The binder covered a surface of a Streptomyces RidA family protein that ran from the N-terminus, across strand residues and a loop, and along one face of a helix. The binder was a nanobody, numbered here sequentially along its chain rather than by an antibody scheme. Every structure was computed, and every statement about binding rests on scoring those predicted interfaces, not on measurement.

Target sequence: MTSAVTSFHYVMTVHTSGGHFATFNGAADLPTGPQGATRAEAFEQIRAVVARELGLNADQLAVQFFSIDPNQL

Starting nanobody: QVQLQESGGGLVQAGGSLRLSCAASGRTSSLLIMGWFRQAPGKEREFVAAINLSDGSTKYVDSVKGRFTISRDNSKNTVYLEMNSLKPEDTAVYYCGAPVVSIDFEDSAPLYKYWGQGTQVTVSS

The predicted pose of the binder on its target:
């Protein structure tokens, strides 16, 4: 049921309907490879997590910046 | 995409046991976390348990600790919930779910993307 798992670091900056900017960062473990998670899926999940942290729905956020890269340097 | 199907629900007397199964199909190699939630009539969907499919680590809501066990069989694309010492308060529709990306153990239903149809568990006194 699983692909190889890699740790990623993400940054997401959002603008809310209340006029505030907030920047979040953290790590996410993703199944990688051809059948693993995609960047688009990571974006959608991270946006949902950020929305929850702000007490908002994901569609109430305008994403101003998103990055995700392997956490290992 | 991923499809989830629960089974194993039913009617049981208080103190009894049931084992729920959740079979995953489709793009299952994209999954890392699978969880069980439950919803009683007139209540919101409540987190029960989750398992990390890669390392087998687990998380439980306090009210089921020591009574419920989540486990996995990756070769069968299946997750189980063994429920022992059942109480009338455990009566609910049980849902299997999976988020796409693991930030941590996801115990919040809005963070889950894939859901099964649910299986009814009824515990009579």
């Amino acid at each position: 049921m699983t692909s190889a798992v890699t740790s990623f670091h993400y940054v997401m900056t959002v603008h809310t309907s209340g006029g505030h900017f907030a920047t979040f960062n953290g790590a996410a473990d993703l199944p990688t490879g051809p059948q693993g998670a995609t960047r688009a899926e990571a974006f959608e999940q991270i946006r949902a997590v950020v929305a929850r942290e702000l007490g908002l729905n994901a569609d109430q956020l305008a994403v101003q910046f998103f990055s995700i890269d392997p956490n290992q340097l | 995409q991923v499809q989830l199907q629960e089974s194993g629900g039913g009617l049981v007397q208080a103190g009894g046991s049931l084992r729920l199964s959740c079979a995953a199909s489709g793009r299952t190699s994209s999954l890392l976390i699978m969880g069980w939630f439950r919803q009683a009539p007139g209540k919101e969907r409540e987190f029960v348990a989750a398992i990390n499919l890669s390392d087998g680590s687990t998380k439980y809501v306090d009210s089921v600790k020591g009574r419920f066990t989540i486990s996995r069989d990756n070769s069968k694309n299946t997750v189980y919930l063994e429920m022992n010492s059942l109480k009338p308060e455990d009566t609910a529709v049980y849902y299997c779910g999976a988020p796409v990306v693991s930030i941590d153990f996801e115990d919040s239903a809005p963070l889950y993307k894939y859901w099964g149809q649910g299986t009814q568990v009824t515990v009579s006194s």

At the start, the nanobody's CDR1, CDR2 and nearby framework gathered around the target's Met1, while CDR1 also reached the loop at Gln35 and Gly36. CDR3 lay against the target's helix, from Glu41 to Arg52, and the adjacent strands. Each candidate was made from the best design so far, the incumbent, and compared with it.

The first candidate, S29G/L53I, was predicted to be advantageous and became the incumbent. In CDR1, Gly29 gave up serine's packing on the target's Gln35 but kept the backbone hydrogen bond to Ser3. In CDR2, Ile53 touched the target's Thr2 as well as Met1. Glycine's flexibility or isoleucine's branched shape may have suited the N-terminus, but their effects were not separated.

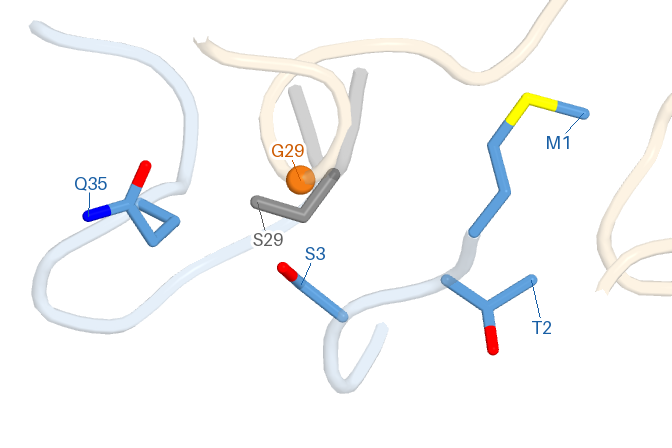
S29G near target Met1, Thr2, Ser3 and Gln35, with the old side chain gray, the new one orange and target residues blue. Throughout, dashed lines are the polar contacts of just the one model drawn; some don't hold up in repeat predictions, and the text doesn't count them.

L32A was predicted to weaken binding. Leu32 of CDR1 had rested on the target's strand residues Asp29 and Pro31, whereas alanine only grazed Pro31. A methyl group was probably too short to cover this patch.

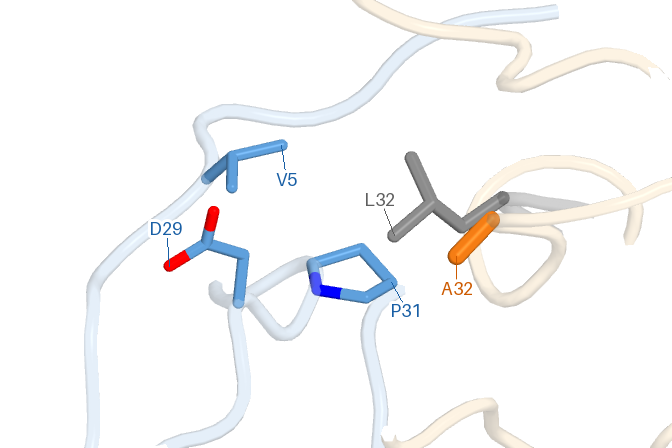
L32A with target Val5, Asp29 and Pro31.

V100L/K113Y, both in CDR3, was predicted to stabilize the complex and was carried forward. Val100 had packed on the target's Glu41; leucine also reached Glu44 and made a backbone hydrogen bond to Gln45. The binder's Ile103 gained packing on Gln45 and Val49. Tyr113 lost lysine's salt bridge to the target's Glu44 and found no lasting contact, so closer packing along the helix may have outweighed the lost charge pair.

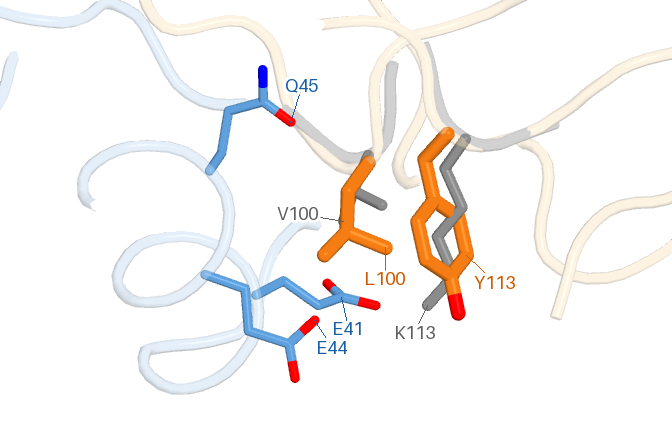
V100L/K113Y with target Glu41, Glu44 and Gln45.

G29Q/Y114F was inferior by the score. Gln29 added hydrogen bonds to the backbone of the target's Thr2 and Ser3 and packed on Thr2 and Gln35, while the binder's Ser30 picked up Gly36. In CDR3, Phe114 lost tyrosine's faint contact with the target's Glu41. The added contacts did not explain the decline, a reminder that more contacts need not mean a better design.

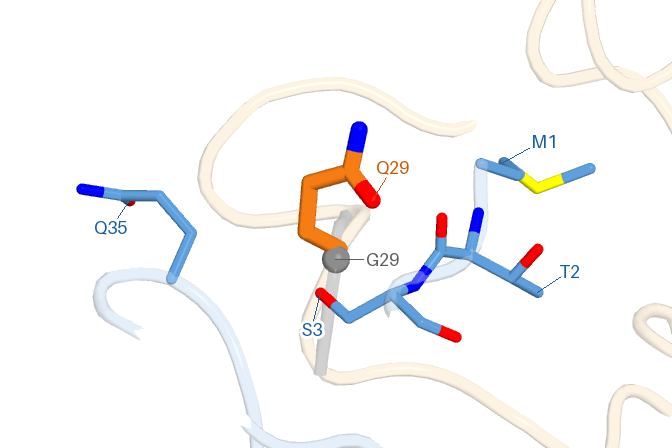
G29Q with target Met1, Thr2, Ser3 and Gln35.

I53D/Y114P was predicted to be severely damaging, and no reliable binding arrangement emerged. Aspartate put a charge where Ile53 had packed on the target's Met1 and Thr2, and proline constrained the backbone at the end of CDR3. Either could have been responsible.

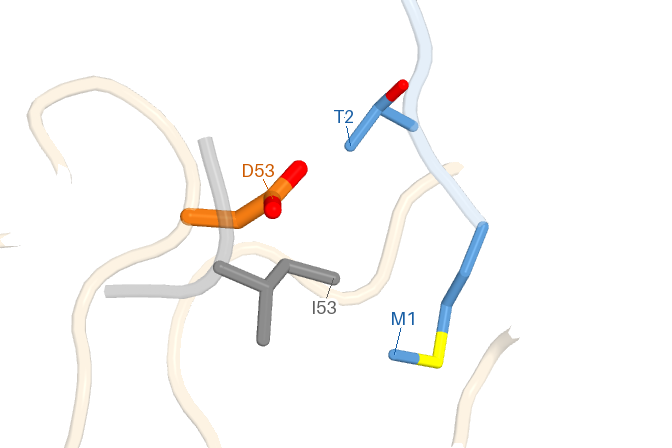
I53D, laid onto the earlier design's pose, with target Met1 and Thr2.

On its own, S102I was predicted to destabilize the complex greatly. Ser102 of CDR3 had lain loosely beside the target's Ala28, Asp29 and Leu30, and isoleucine packed on Asp29. A bulky nonpolar group may have been a poor neighbor for that carboxylate, or may have crowded the loop against the strand.

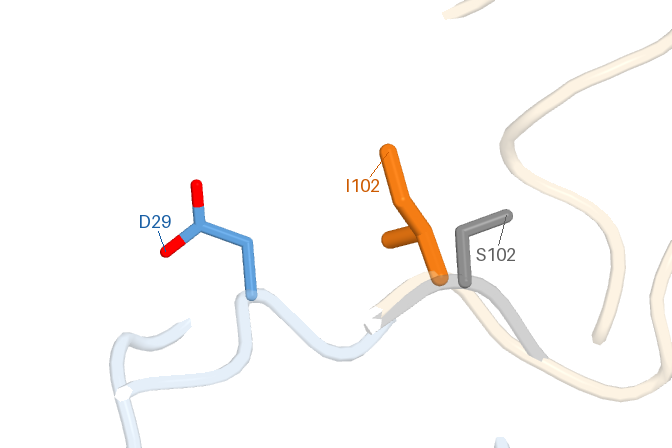
S102I with target Asp29.

I53L/P99A was far inferior by the score, and the model could not place it with confidence. Leucine restored the starting residue beside the target's Met1 and Thr2. Pro99 of CDR3 had only brushed the target's Gln45, so any cost of replacing it more plausibly came from loop shape than from lost contact.

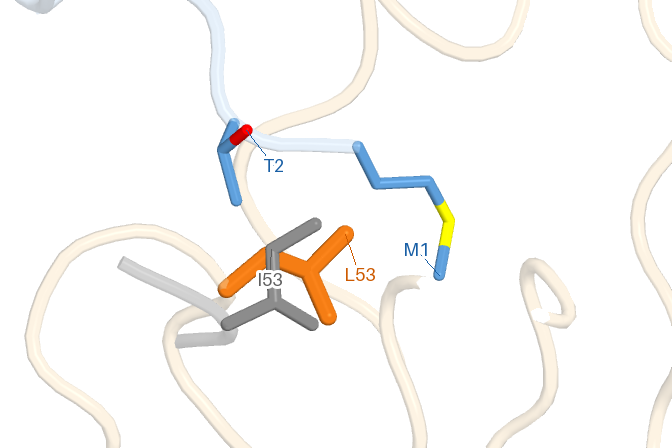
I53L with target Met1 and Thr2.

R27Y was predicted to weaken binding sharply, leaving the docking uncertain. Arg27 of CDR1 had packed on the target's Gln35, hydrogen-bonded to the Gly36 backbone and formed a salt bridge with Glu41. Tyrosine has neither the charge nor the multiple hydrogen-bond donors of arginine, and presumably could not link the target's loop and helix in the same way.

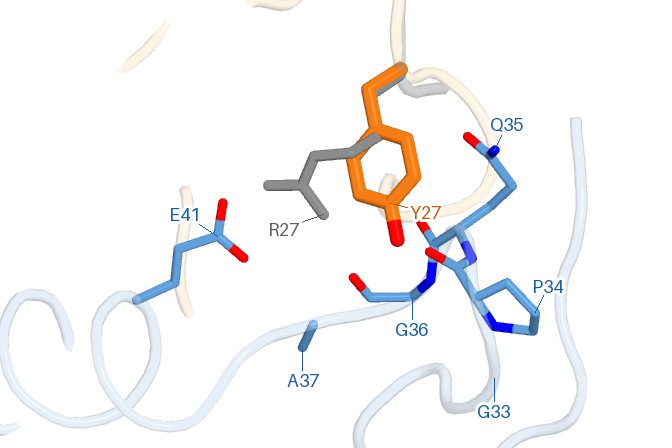
R27Y, laid onto the earlier design's pose, with target Gln35, Gly36, Ala37 and Glu41.

A large destabilization was predicted for I53L/L111F. Leu53 held the target's Met1 but not Thr2. In CDR3, Phe111 kept the backbone hydrogen bond to the target's Gln45 and the packing on Val49 and Arg52, but lost Ala48. The binder's Val101 shifted from Ala37 to Ala42, and its Ile103 left Tyr10. The ring may have displaced CDR3, though it was never tested alone.

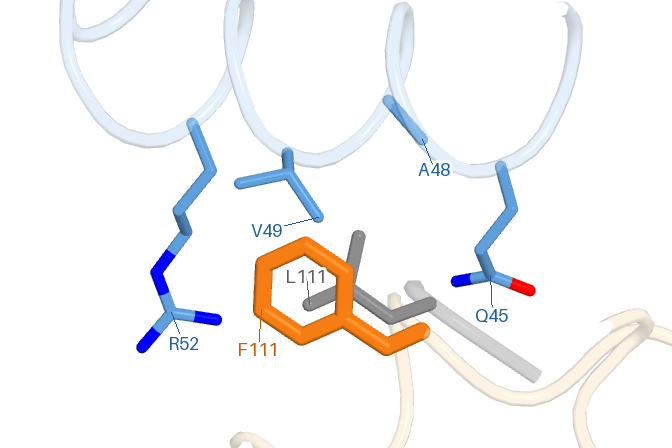
L111F with target Gln45, Ala48, Val49 and Arg52.

G29S/I53L, which restored both starting residues, was predicted to be damaging. Ser29 again packed on the target's Gln35, the binder's Ser30 gained Gly36, and Leu53 touched both Met1 and Thr2. The contacts offered no explanation, but the result agreed with the earlier preference for Gly29 and Ile53 as a pair.

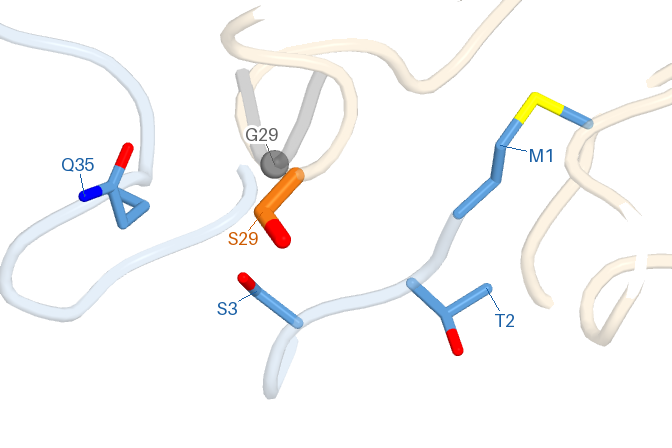
G29S with target Met1, Thr2, Ser3 and Gln35.

T28I/G29S also fell below the incumbent by the score. In CDR1, Ile28 packed on the target's Met1, which threonine had scarcely reached, and Ser29 regained Gln35. Once more a side chain at binder position 29 accompanied a decline, suggesting that this stretch favored glycine's backbone freedom over extra packing.

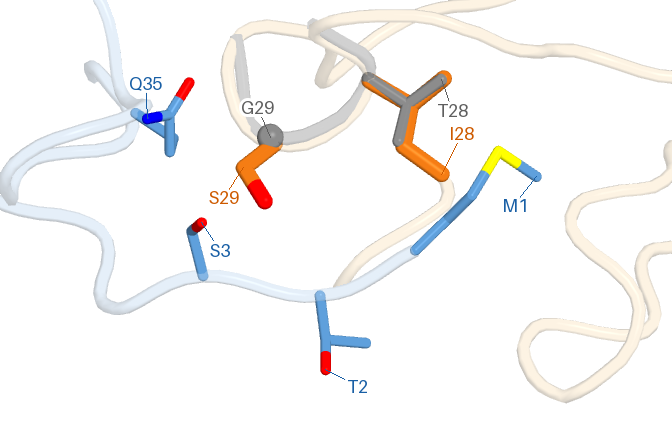
T28I/G29S with target Met1, Thr2, Ser3 and Gln35.

V101I was predicted to destabilize the complex. Val101 of CDR3 had fitted among the target's Leu30, Ala37, Glu41 and Gln45. Isoleucine exchanged Ala37 for Ala42, and the binder's Ile103 lost packing on Gln45 and Val49. One extra methylene apparently disturbed the seating of the neighboring side chain.

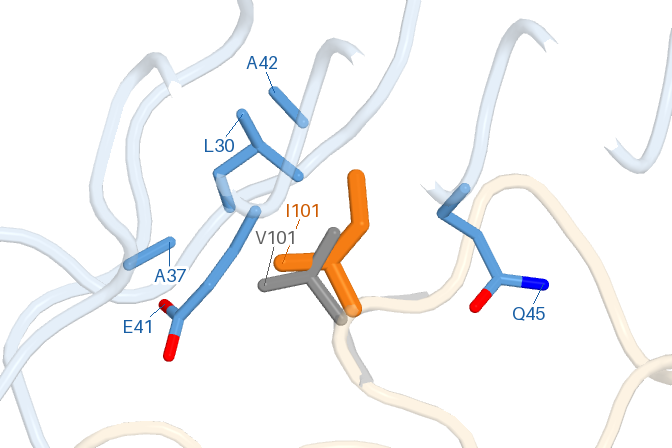
V101I with target Leu30, Ala37, Glu41, Ala42 and Gln45.

I53F/L100F was predicted to be highly damaging and yielded no dependable model of the complex. Both mutations replaced an aliphatic group with a rigid ring, one at the target's Met1 and Thr2, the other at Glu41 and Glu44. Either site may have lacked room.

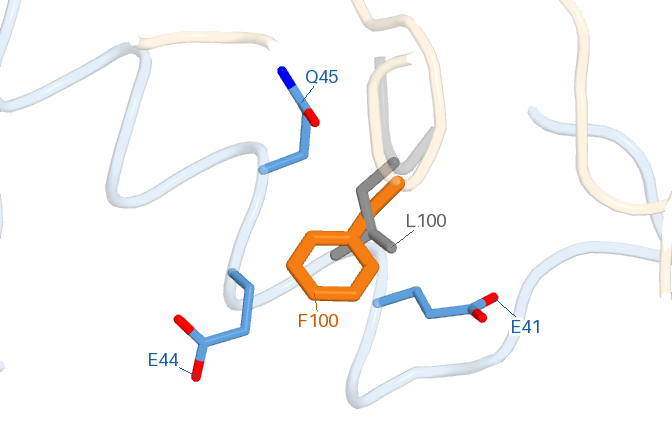
L100F with target Glu41, Glu44 and Gln45.

With L31N/I103G, binding was predicted to be much weaker, and the nanobody's position became uncertain. Leu31 of CDR1 had been at the fringe of the target's Met1 and Pro31. Ile103, by contrast, had filled a largely hydrophobic site formed by the target's Tyr10, Ala28, Gln45, Ile46 and Val49. Emptying it was the likelier cause, although the paired mutation prevented a firm assignment.

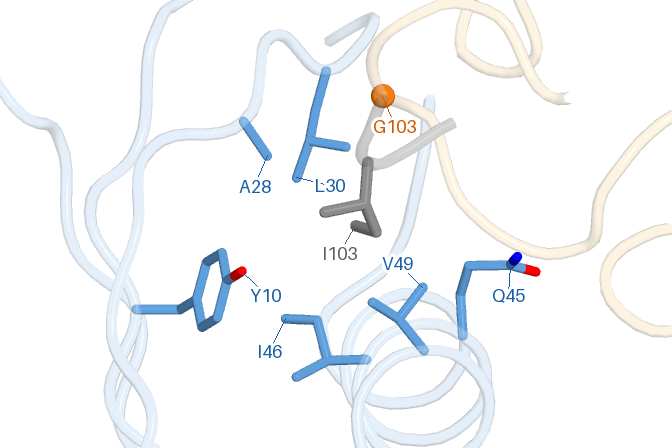
I103G, laid onto the earlier design's pose, with target Tyr10, Ala28, Gln45, Ile46 and Val49.

S108A was predicted to strengthen binding and became the new incumbent. Ser108 of CDR3 had both hydrogen-bonded to and packed on the target's Arg52; alanine kept only the packing. A hydrogen bond in competition with water often contributes little, so a methyl group may have been the better partner for arginine's side chain.

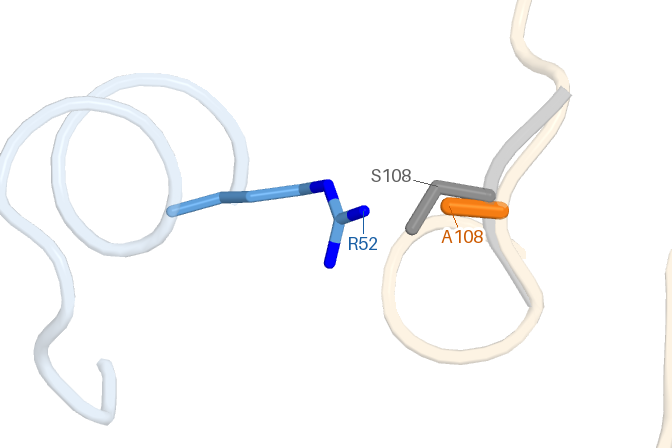
S108A with target Arg52.

P99I/F105S, both in CDR3, proved far inferior by the score. Position 99 still only skimmed the target's Gln45, and position 105 had no stable target contact before or after. Yet the binder's Val101 lost Ala37 and Glu41 while gaining Ala42 and a backbone hydrogen bond to Gln45, its Ile103 lost Gln45, and its Leu32 reached Val5. These shifts suggested that one or both mutated residues had supported the loop's shape.

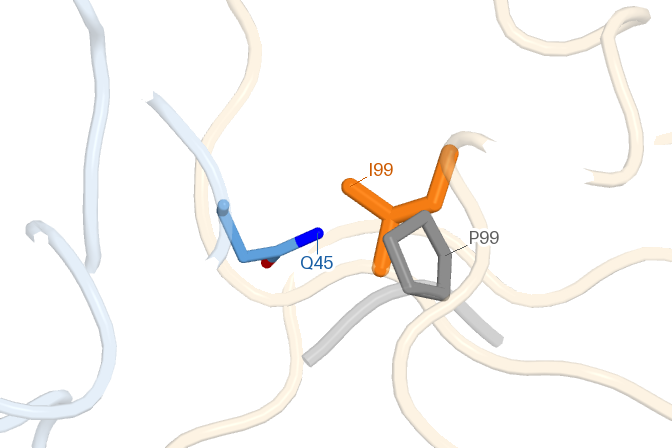
P99I with target Gln45.

V101I, now on the background containing Ala108, was predicted to weaken binding greatly. Isoleucine kept valine's contacts and added the target's Ala42, but the binder's Ile103 lost Ala28 and Gln45. On both backgrounds, then, enlarging position 101 appeared to come at the expense of Ile103.

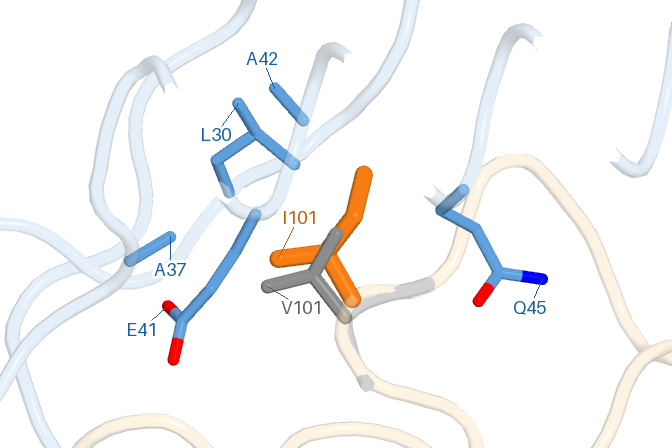
V101I with target Leu30, Ala37, Glu41, Ala42 and Gln45.

G29Q/Y114N was predicted to be severely damaging, with no trustworthy placement on the target. Gly29 had hydrogen-bonded to the target's Ser3, and Tyr114 had lightly touched Glu41. Gln29 had cost less alongside Phe114, hinting that an aromatic ring at 114 supported the nanobody itself, though the backgrounds also differed.

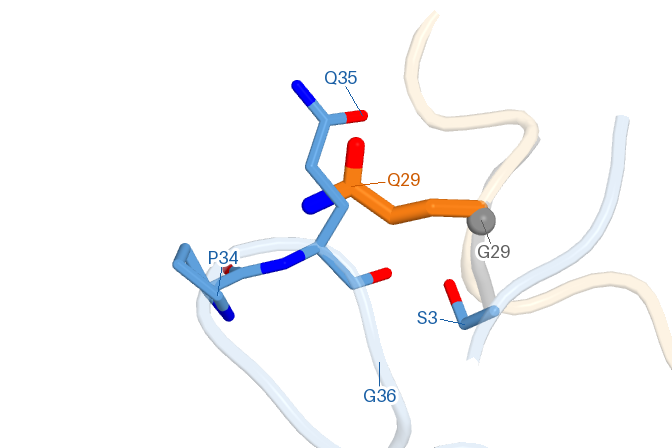
G29Q, laid onto the earlier design's pose, with target Ser3, Pro34, Gln35 and Gly36.

L100P was predicted to destabilize the complex substantially. Proline lost leucine's packing on the target's Glu41 and Glu44 and its backbone hydrogen bond to Gln45. The binder's Val101 took up a bond to Gln45, but its Ile103 lost contact with that residue. Proline's short reach, rigid backbone and missing amide hydrogen could all have contributed.

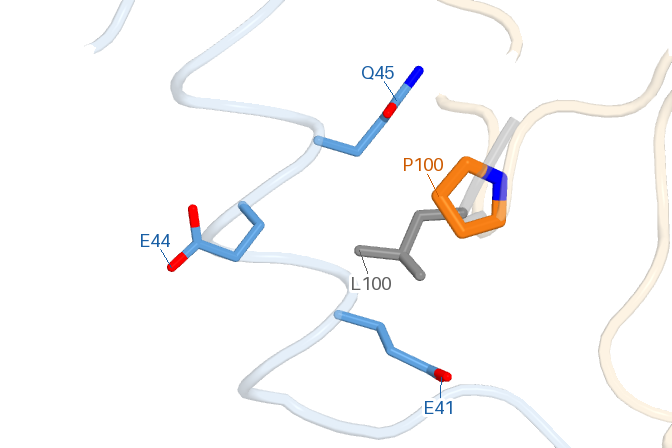
L100P with target Glu41, Glu44 and Gln45.

The best design overall carried S29G/L53I/V100L/S108A/K113Y. It was far superior to the start by the score, and its interface was predicted with confidence.

Final nanobody: QVQLQESGGGLVQAGGSLRLSCAASGRTGSLLIMGWFRQAPGKEREFVAAINISDGSTKYVDSVKGRFTISRDNSKNTVYLEMNSLKPEDTAVYYCGAPLVSIDFEDAAPLYYYWGQGTQVTVSS

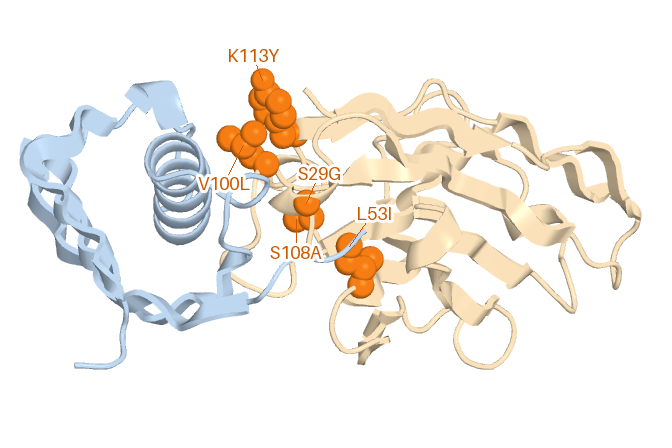
The final complex, with the target pale blue, the binder pale orange and side chains that differ from the start as orange spheres.

Against this target, the predictions favored closely fitted aliphatic side chains in CDR3: leucine at 100 on the target's Glu41 and Glu44, valine at 101 beside Leu30 and Ala37, isoleucine at 103 between strands and helix, and alanine at 108 and leucine at 111 near Arg52. The target's Gln45 took hydrogen bonds from the backbone of binder residues 100 and 111 and from Glu106. In CDR1, the favored residues were arginine at 27 for the target's Gly36 and Glu41, glycine at 29 beside Ser3, and leucine at 32 over the strand. The binder's Met34, Ile53, Asn74 and Asn77 surrounded the target's Met1, although only position 53 among them was varied.

The predictions disfavored isoleucine at binder positions 101 and 102, proline at 100, tyrosine at 27 and alanine at 32. With less certainty, because the mutations came in pairs, they also argued against aromatic rings at 53, 100 and 111, charge at 53, glycine at 103, and replacing Pro99 or Tyr114. Overall, they favored preserving the fit of CDR3 over simply adding contacts.